# Fitting a nanobody to the helical face of a glutaredoxin

The surface this nanobody covers is mostly helical, with a patch of methionine, leucine and proline side chains bordered by polar and charged residues. It belongs to a glutaredoxin family protein from Pseudomonadota.

Target sequence: MSFSTDAPELTLYLRRWCHLCDDLLEQLRPMIAPLGVEVREIDIDEHPEFEASYGEHIPVLCVGERELCRHRLDPRAVQAYLLESRA

Starting nanobody: QWQLVESGGGLVQAGGSLRLSCTASGFTVSDLWIGWYRQTAGNEREWVAFILDNGNLVYADSVEGRFTISRDNAKNTVYLQMNSLKPEDTAVYYCAALKFDYDLDEVYFYWGQGTPVTVSS

Modelled complex:
Amino acid sequence: MSFSTDAPELTLYLRRWCHLCDDLLEQLRPMIAPLGVEVREIDIDEHPEFEASYGEHIPVLCVGERELCRHRLDPRAVQAYLLESRA
Amino acid sequence: QWQLVESGGGLVQAGGSLRLSCTASGFTVSDLWIGWYRQTAGNEREWVAFILDNGNLVYADSVEGRFTISRDNAKNTVYLQMNSLKPEDTAVYYCAALKFDYDLDEVYFYWGQGTPVTVSS
């Protein structure tokens, strides 16, 4: 019996050459590194199925289908999630 | 201005113990996510243990059950008690801290200079 735990815990919906997207990642990475948390980056220009949901809101940071923040990192919201999930 | 200073490294035989200290100046440790990374020659630094600002403790799988992180707010110091040491624990240990500024929506990351630990077989 195997259970997949390979999927990254966080997903960031973004586009290439997106200043806000780059800024969010730069702040996020040091928060998640000490916890062994990974983020999957999804370029929505390569994934048209996400355009309707996220195209006007990028960057959007999610846990599964739950949104943690959009446009800019929300350190309070992300920190709260990370702490709660590891209690 | 801001400084993290590690101490307590040294040479110890396998099965032994060491306690590392990280004293902060220029900020308050209870406001930080603060902890330890380690690095062997030629490799990237790997996280070891952290204490979060709410007091929650996080350990890498390789050290859980053997290492204990703690915080003394009065001394503005974080400790790493390393028990049952193994040769693979040999590394330079770095204190590391994240400071959150919720008014500016910023996260700042800081390193100490490192304290070497050698565990002989």
């Amino acid at each position: 019996m195997s259970f997949s735990t390979d999927a990254p815990e966080l997903t960031l919906y973004l586009r290439r050459w997106c200043h806000l997207c780059d800024d969010l990642l730069e702040q996020l990475r040091p928060m998640i590194a000490p916890l062994g948390v990974e983020v999957r980056e999804i370029d929505i220009d390569e994934h048209p199925e996400f355009e309707a949901s996220y195209g006007e809101h990028i960057p959007v940071l999610c846990v599964g289908e739950r949104e943690l923040c959009r446009h800019r990192l929300d350190p309070r919201a992300v920190q709260a999630y990370l702490l709660e999930s590891r209690a | 201005q801001w400084q993290l200073v590690e101490s307590g490294g040294g040479l110890v035989q396998a099965g032994g113990s060491l306690r590392l200290s990280c004293t902060a100046s220029g900020f308050t440790v209870s406001d930080l996510w603060i902890g330890w990374y380690r690095q062997t020659a030629g490799n990237e630094r790997e996280w070891v243990a952290f204490i979060l600002d709410n007091g929650n403790l996080v350990y890498a799988d390789s050290v859980e059950g053997r290492f204990t992180i703690s915080r003394d707010n009065a001394k503005n110091t974080v400790y790493l008690q390393m028990n049952s040491l193994k040769p693979e624990d040999t590394a330079v240990y770095y204190c590391a801290a994240l400071k959150f500024d919720y008014d500016l929506d910023e996260v700042y990351f800081y390193w100490g200079q490192g304290t070497p630990v050698t565990v002989s077989s």

Nothing here is measured in a laboratory: both the structures and the outcomes are computed.

At the start, the binder's W33 in CDR1 lies across the hydrophobic patch, while CDR2 reaches target P34, L35, Q79 and L83. CDR3 covers target Q27, P30, M31, P75, R76 and Q79. Each candidate makes replacements in the template, the best design so far, and is compared with it.

## F50Y

Can you say whether F50Y raises binding?

Prediction: It doesn't; computed binding is about flat.

The binder's F50 in CDR2 rests against target P34, and tyrosine does the same. Either ring can cover a proline, and the added hydroxyl appears to contribute little. The template keeps F50.

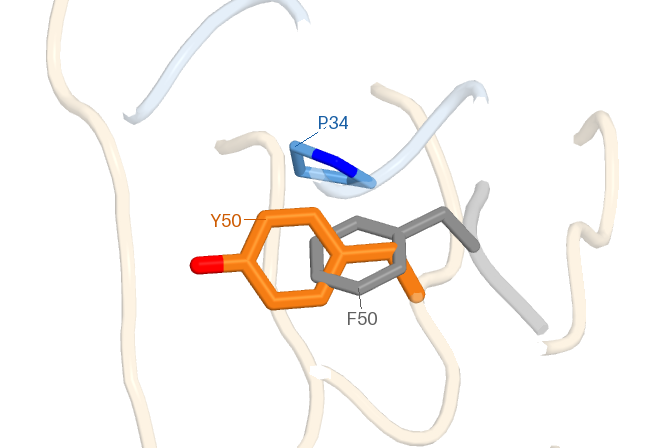
F50Y beside target P34, with the old side chain in gray, the new one in orange and target residues in blue. The close-ups each come from a single predicted structure, whose polar contacts are dashed; the discussion ignores those that don't recur across predictions.

## F100W

Compared with the template, does the F100W candidate have improved binding?

Prediction: No, modelled binding declines.

The binder's F100 in CDR3 sits against target M31 and Q79. Tryptophan may be too bulky for this spot, but the candidate cannot be placed reliably enough to check. F100 stays.

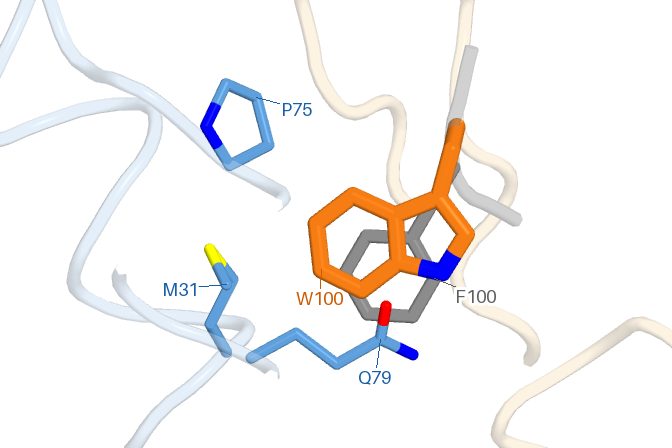
F100W with target M31, P75 and Q79.

## N56Y

What effect does N56Y have on affinity for the target?

Prediction: Computed affinity increases greatly.

The binder's N56 in CDR2 only grazes target L83 and A87. Tyrosine lies against R86 in the target's terminal loop, and binder N54 gains a hydrogen bond to the backbone of that arginine. The ring probably gives the long arginine side chain a broad surface to rest on, steadying this edge of the interface. This candidate becomes the template.

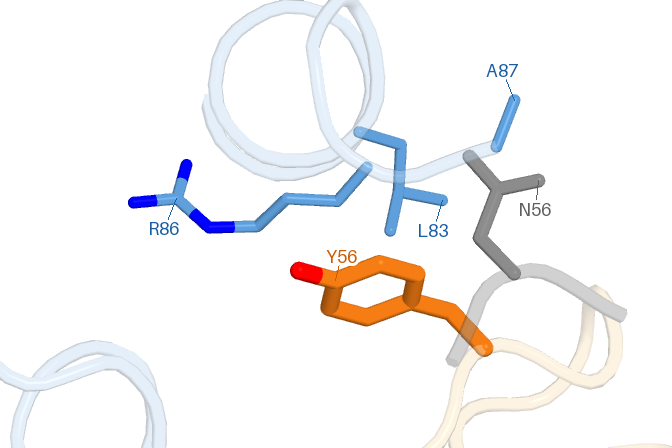
N56Y with target L83, R86 and A87.

## Y102L/E106L

Does Y102L/E106L strengthen the binder's hold on the target?

Prediction: No, binding is expected to be far weaker.

In the template's CDR3, Y102 lies against target P75 and R76 and hydrogen-bonds to Q79. Binder E106 hydrogen-bonds to target Q27 and forms a salt bridge with R72. Leucine side chains can make none of these polar bonds, which may explain the loss, although the new arrangement is uncertain. Neither replacement is kept.

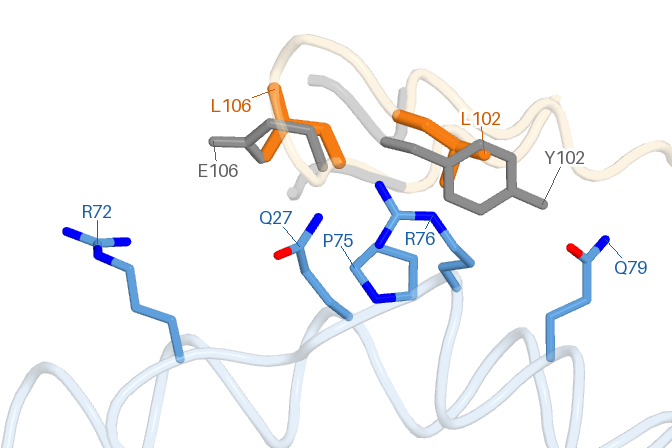
Y102L/E106L with target Q27, R72, P75, R76 and Q79.

## Y102N/E106Y

Would you say that Y102N/E106Y raises binding?

Prediction: It doesn't; it lowers modelled binding sharply.

Binder N102 still touches target R76 but loses P75 and Q79. Binder Y106 leans on target Q27 without the glutamate's polar bonds. Elsewhere, the backbone of binder V107 gains a hydrogen bond to Q27, while N54 loses its bond to target R86. Asparagine may be too short to stand in for tyrosine, but the two replacements cannot be judged separately. The template stands.

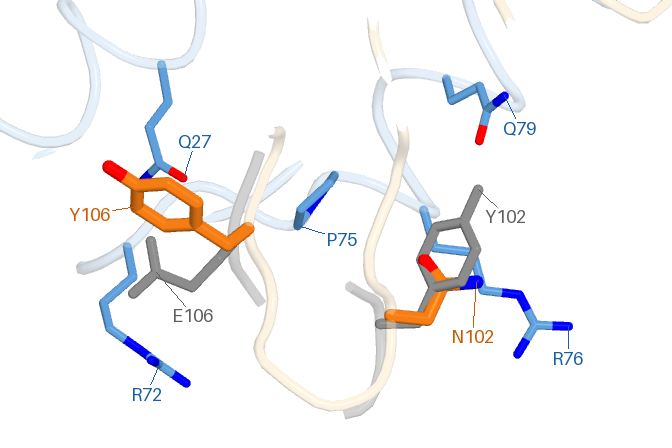
Y102N/E106Y with target Q27, R72, P75, R76 and Q79.

## F100M/Y102H

Set against the template, does F100M/Y102H bind better?

Prediction: No, computed binding declines.

Binder M100 keeps contact with target M31 and Q79. H102 preserves the tyrosine's contacts and adds a hydrogen bond to the backbone of target R76. However, binder W33 loses contact with Q79, and E106 loses its salt bridge to target R72. Replacements that look adequate locally may thus disturb the fit elsewhere. Both are dropped.

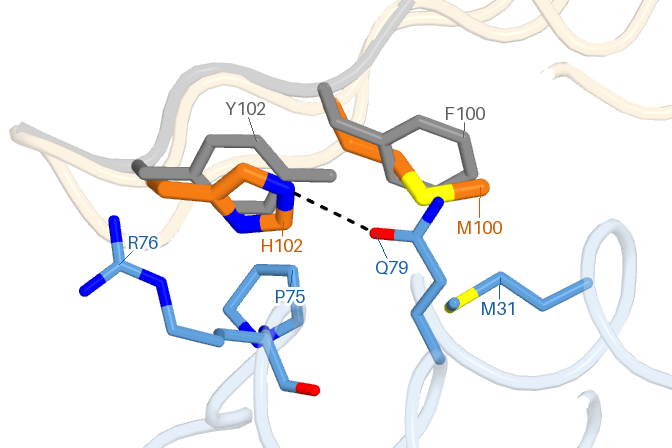
F100M/Y102H with target M31, P75, R76 and Q79.

## Y56R

How does Y56R affect the binder's affinity?

Prediction: Modelled affinity decreases greatly.

Like the tyrosine, binder R56 touches target R86, and it also hydrogen-bonds to that residue's backbone. Binder W47 gains contact with target G36, but N54 loses its own bond to the R86 backbone. Losing the ring and bringing positive charges together plausibly outweigh the gains. Y56 stays.

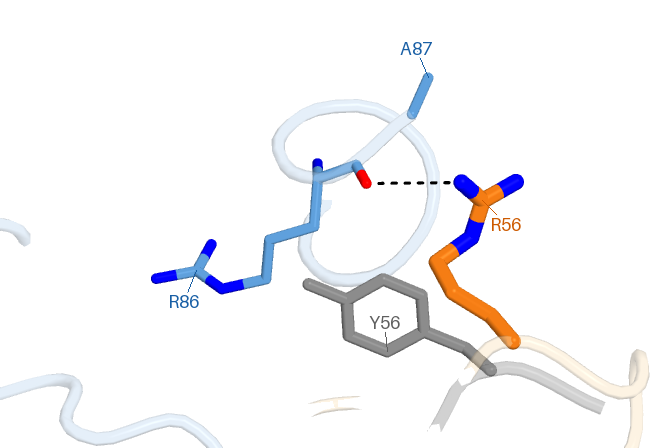
Y56R with target R86 and A87.

## N54V/Y102Q

Does N54V/Y102Q tighten the binder's grip?

Prediction: No, computed binding gets much weaker.

The template's N54 touches target L83 and hydrogen-bonds to the R86 backbone, a bond that valine's side chain cannot form. Glutamine at binder position 102 can hydrogen-bond but has no ring to cover target P75 and R76. Either loss could matter, and no dependable structure emerges to decide between them. The template is unchanged.

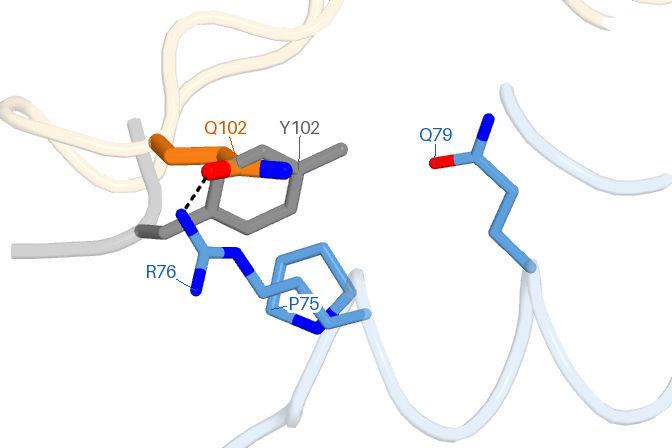
Y102Q with target P75, R76 and Q79.

## N54L/Y102H

Can you tell whether N54L/Y102H raises binding?

Prediction: It doesn't; expected binding falls steeply.

Leucine is close to asparagine in size but lacks the amide that suits binder position 54 to the target's R86 backbone. Histidine offers target P75 and R76 a smaller ring than Y102 does. With the candidate's placement unresolved, these remain possible causes only. Neither replacement carries forward.

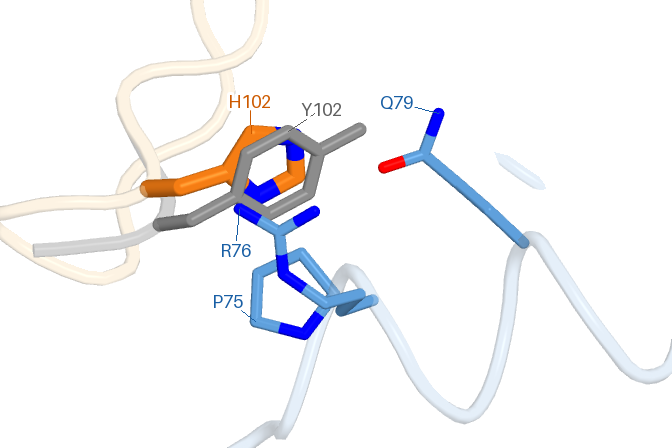
Y102H with target P75, R76 and Q79.

## W33Y/D105H

Relative to the template, is binding improved by W33Y/D105H?

Prediction: No, modelled binding declines severely.

The binder's W33 spans target M31, L35, Q79, L82 and L83, a patch that tyrosine may be too small to cover. Binder D105 touches target P75 and sits near the like-charged D74. Histidine could ease that repulsion, but any benefit is hidden in this pair, which gives no trustworthy complex. The template stands.

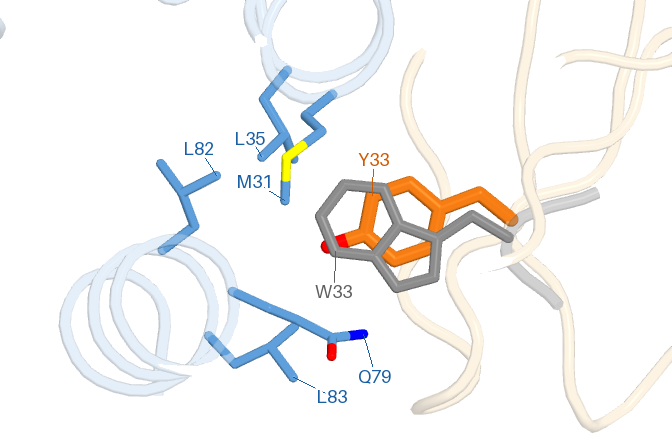
W33Y with target M31, L35, Q79, L82 and L83.

## L52I

What does L52I do to affinity?

Prediction: Computed affinity decreases greatly.

In the template, L52 of CDR2 meets target L35. Isoleucine is similarly hydrophobic but branches closer to the backbone, so the result suggests that shape matters here. The candidate's contacts are too uncertain to explain the size of the drop. L52 stays.

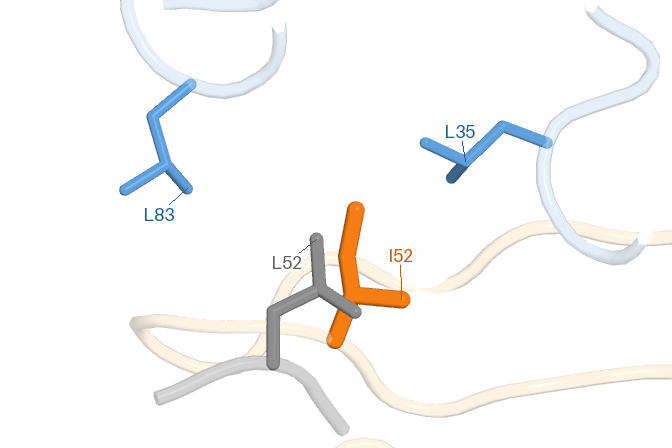
L52I with target L35 and L83.

## V107W

Does V107W give the binder a stronger hold?

Prediction: No, modelled binding gets far weaker.

The binder's V107 in CDR3 nestles among target Q27, M31 and P75. Tryptophan probably overfills a space suited to valine, though the candidate has no reliable bound structure to confirm this. The template keeps V107.

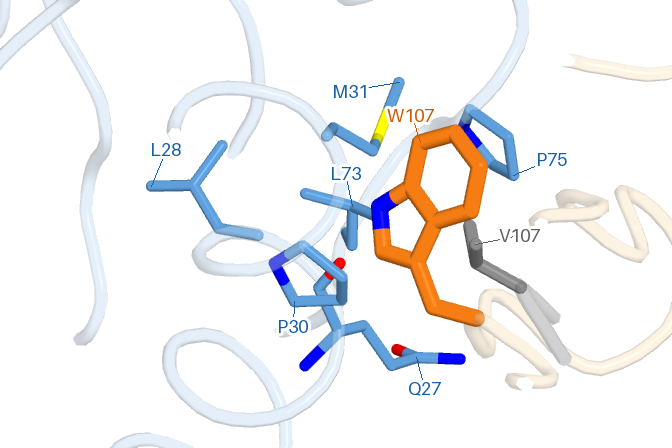
V107W laid onto the template's pose, with target Q27, L28, P30, M31, L73 and P75.

## D53M/F100S

Would you say that D53M/F100S raises binding?

Prediction: It doesn't; it lowers computed binding.

Binder position 53 trades a hydrogen bond to target Q79 for contact with L83. Binder S100 now hydrogen-bonds to Q79 but gives up the phenylalanine's contact with target M31. The bonds from binder N54 to target R86 and from binder E106 to target R72 also disappear. The new contacts apparently do not repay these losses, and both replacements are dropped.

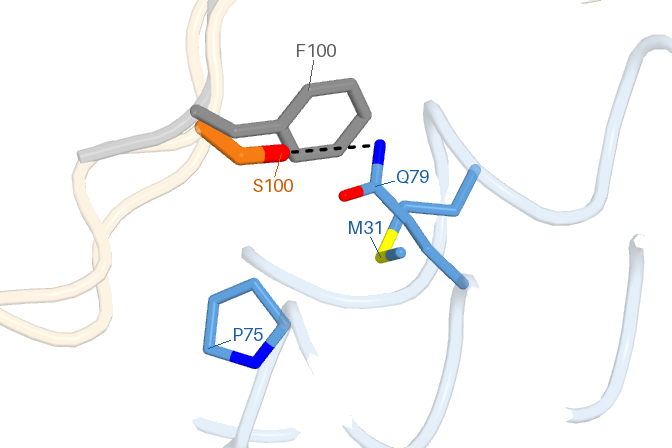
F100S with target M31, P75 and Q79.

## Y56D

Compared with the template, does the Y56D candidate bind better?

Prediction: No, expected binding declines.

Binder D56 forms a salt bridge with target R86 in place of the ring contact, and N54 loses its hydrogen bond to the R86 backbone. Aspartate costs less than arginine here, as charge would suggest. Yet tyrosine outranks asparagine, arginine and aspartate, so a broad ring seems more useful than a complementary charge. Y56 stays.

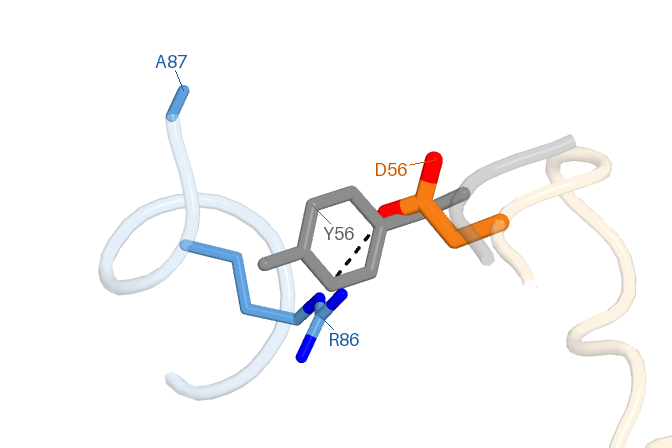
Y56D with target R86 and A87.

## V58N/Y102L

How would you rate the effect of V58N/Y102L on affinity?

Prediction: Modelled affinity decreases.

Binder N58 keeps the valine's contact with target L35 and adds hydrogen bonds to the backbone of P34 and L35. Binder L102 touches target R76 and bonds to it through its own backbone, but loses P75 and Q79. The binder's W33, N54 and D105 also lose their links to target M31, R86 and P75, respectively. The added hydrogen bonds seem not to offset such scattered losses. The template is unchanged.

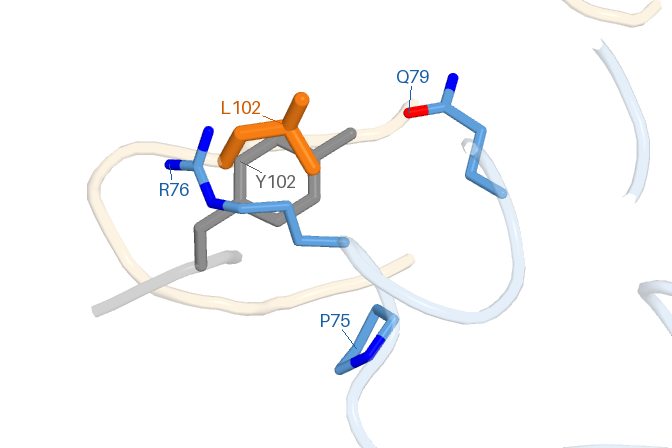
Y102L with target P75, R76 and Q79.

## F100H/D105Q

Does F100H/D105Q strengthen binding to the target?

Prediction: No, computed binding gets much weaker.

Histidine puts a more polar ring where binder F100 meets target M31 and Q79, while glutamine removes the binder's negative charge near target D74. A poorer match to the methionine is a plausible cause, but the new contacts are unclear and neither replacement is tested alone. Both are dropped.

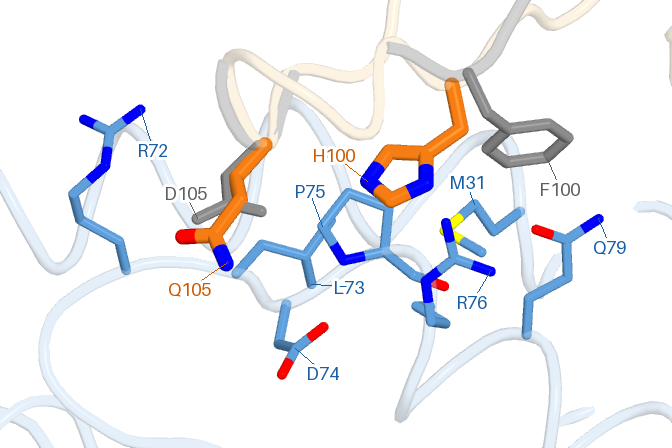
F100H/D105Q laid onto the template's pose, with target residues including M31, D74, P75 and Q79.

## E106R/F109Q

Can you say whether E106R/F109Q raises binding?

Prediction: It does; modelled binding rises.

Binder position 106 exchanges its salt bridge with target R72 for one with D23, and now rests against Q27 instead of hydrogen-bonding to it. The backbone of binder V107 gains a hydrogen bond to Q27. Binder Q109 touches target P30, as the phenylalanine does. This edge of the target offers partners for either charge, and CDR3 may settle better in the new arrangement, but the credit belongs to the pair. This candidate becomes the template.

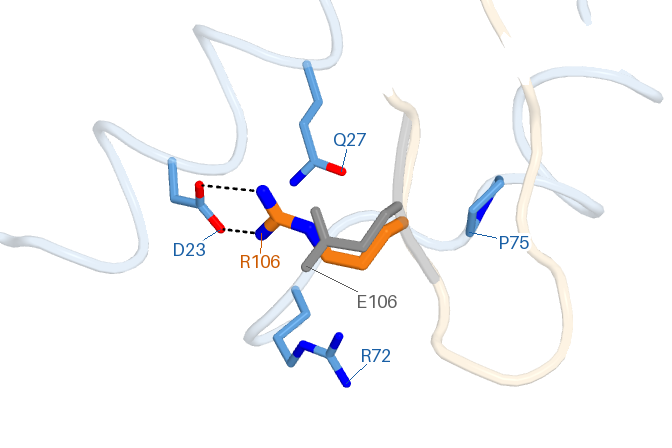
E106R with target D23, Q27, R72 and P75.

## D53N/R106Y

Against this template, does D53N/R106Y have improved binding?

Prediction: Yes, computed binding improves.

Binder N53 keeps the hydrogen bond to target Q79 without the aspartate's charge. Y106 stays against target Q27 but gives up the salt bridge to D23, and binder F100 gains contact with target P75. A neutral amide may be easier to bury, and a ring may suit the surface of Q27, though neither effect is isolated. Y106 also appears in the unfavorable Y102N/E106Y, which hints that Y102N is the trouble there. Both replacements are kept.

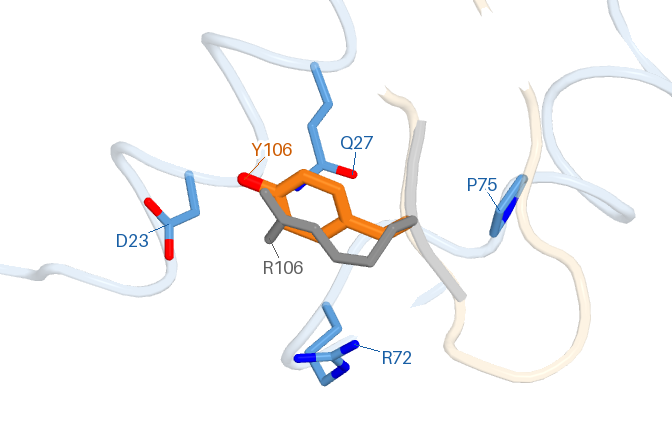
R106Y with target D23, Q27, R72 and P75.

## The resulting design

The D53N/R106Y candidate ranks best overall. It differs from the starting nanobody by D53N/N56Y/E106Y/F109Q and is predicted to bind far better, with a confidently modelled interface.

Final nanobody: QWQLVESGGGLVQAGGSLRLSCTASGFTVSDLWIGWYRQTAGNEREWVAFILNNGYLVYADSVEGRFTISRDNAKNTVYLQMNSLKPEDTAVYYCAALKFDYDLDYVYQYWGQGTPVTVSS

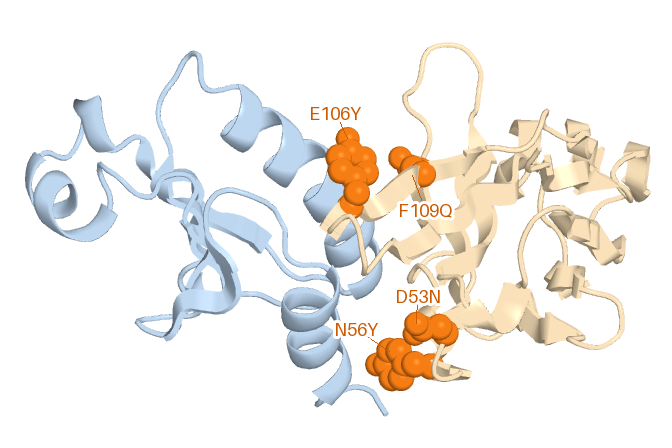
The whole final complex, with the target in pale blue, the binder in pale orange and the side chains that differ from the start as orange spheres.

## What this target wants from a binder

The predictions favor an aromatic core on the binder: W33 across target M31, L35 and L83, F100 against M31 and P75, and Y102 over P75 and R76. All three also meet target Q79, which hydrogen-bonds with binder Y102 and N53. Every candidate that changes one of these rings ranks lower, although W33 and Y102 are only ever changed alongside another residue.

At the edges, the predictions favor tyrosine at binder position 56 against target R86, with N54 bonding to the backbone there. Near target Q27 and P30, they favor a compact V107, with Y106 and Q109 supported only as parts of pairs.

The models argue against extra bulk at binder positions 100 and 107, isoleucine at 52, and either charge at 56. They also caution against trading a well-fitted ring for a new hydrogen bond or salt bridge, since several candidates gain such a bond and still lose predicted affinity.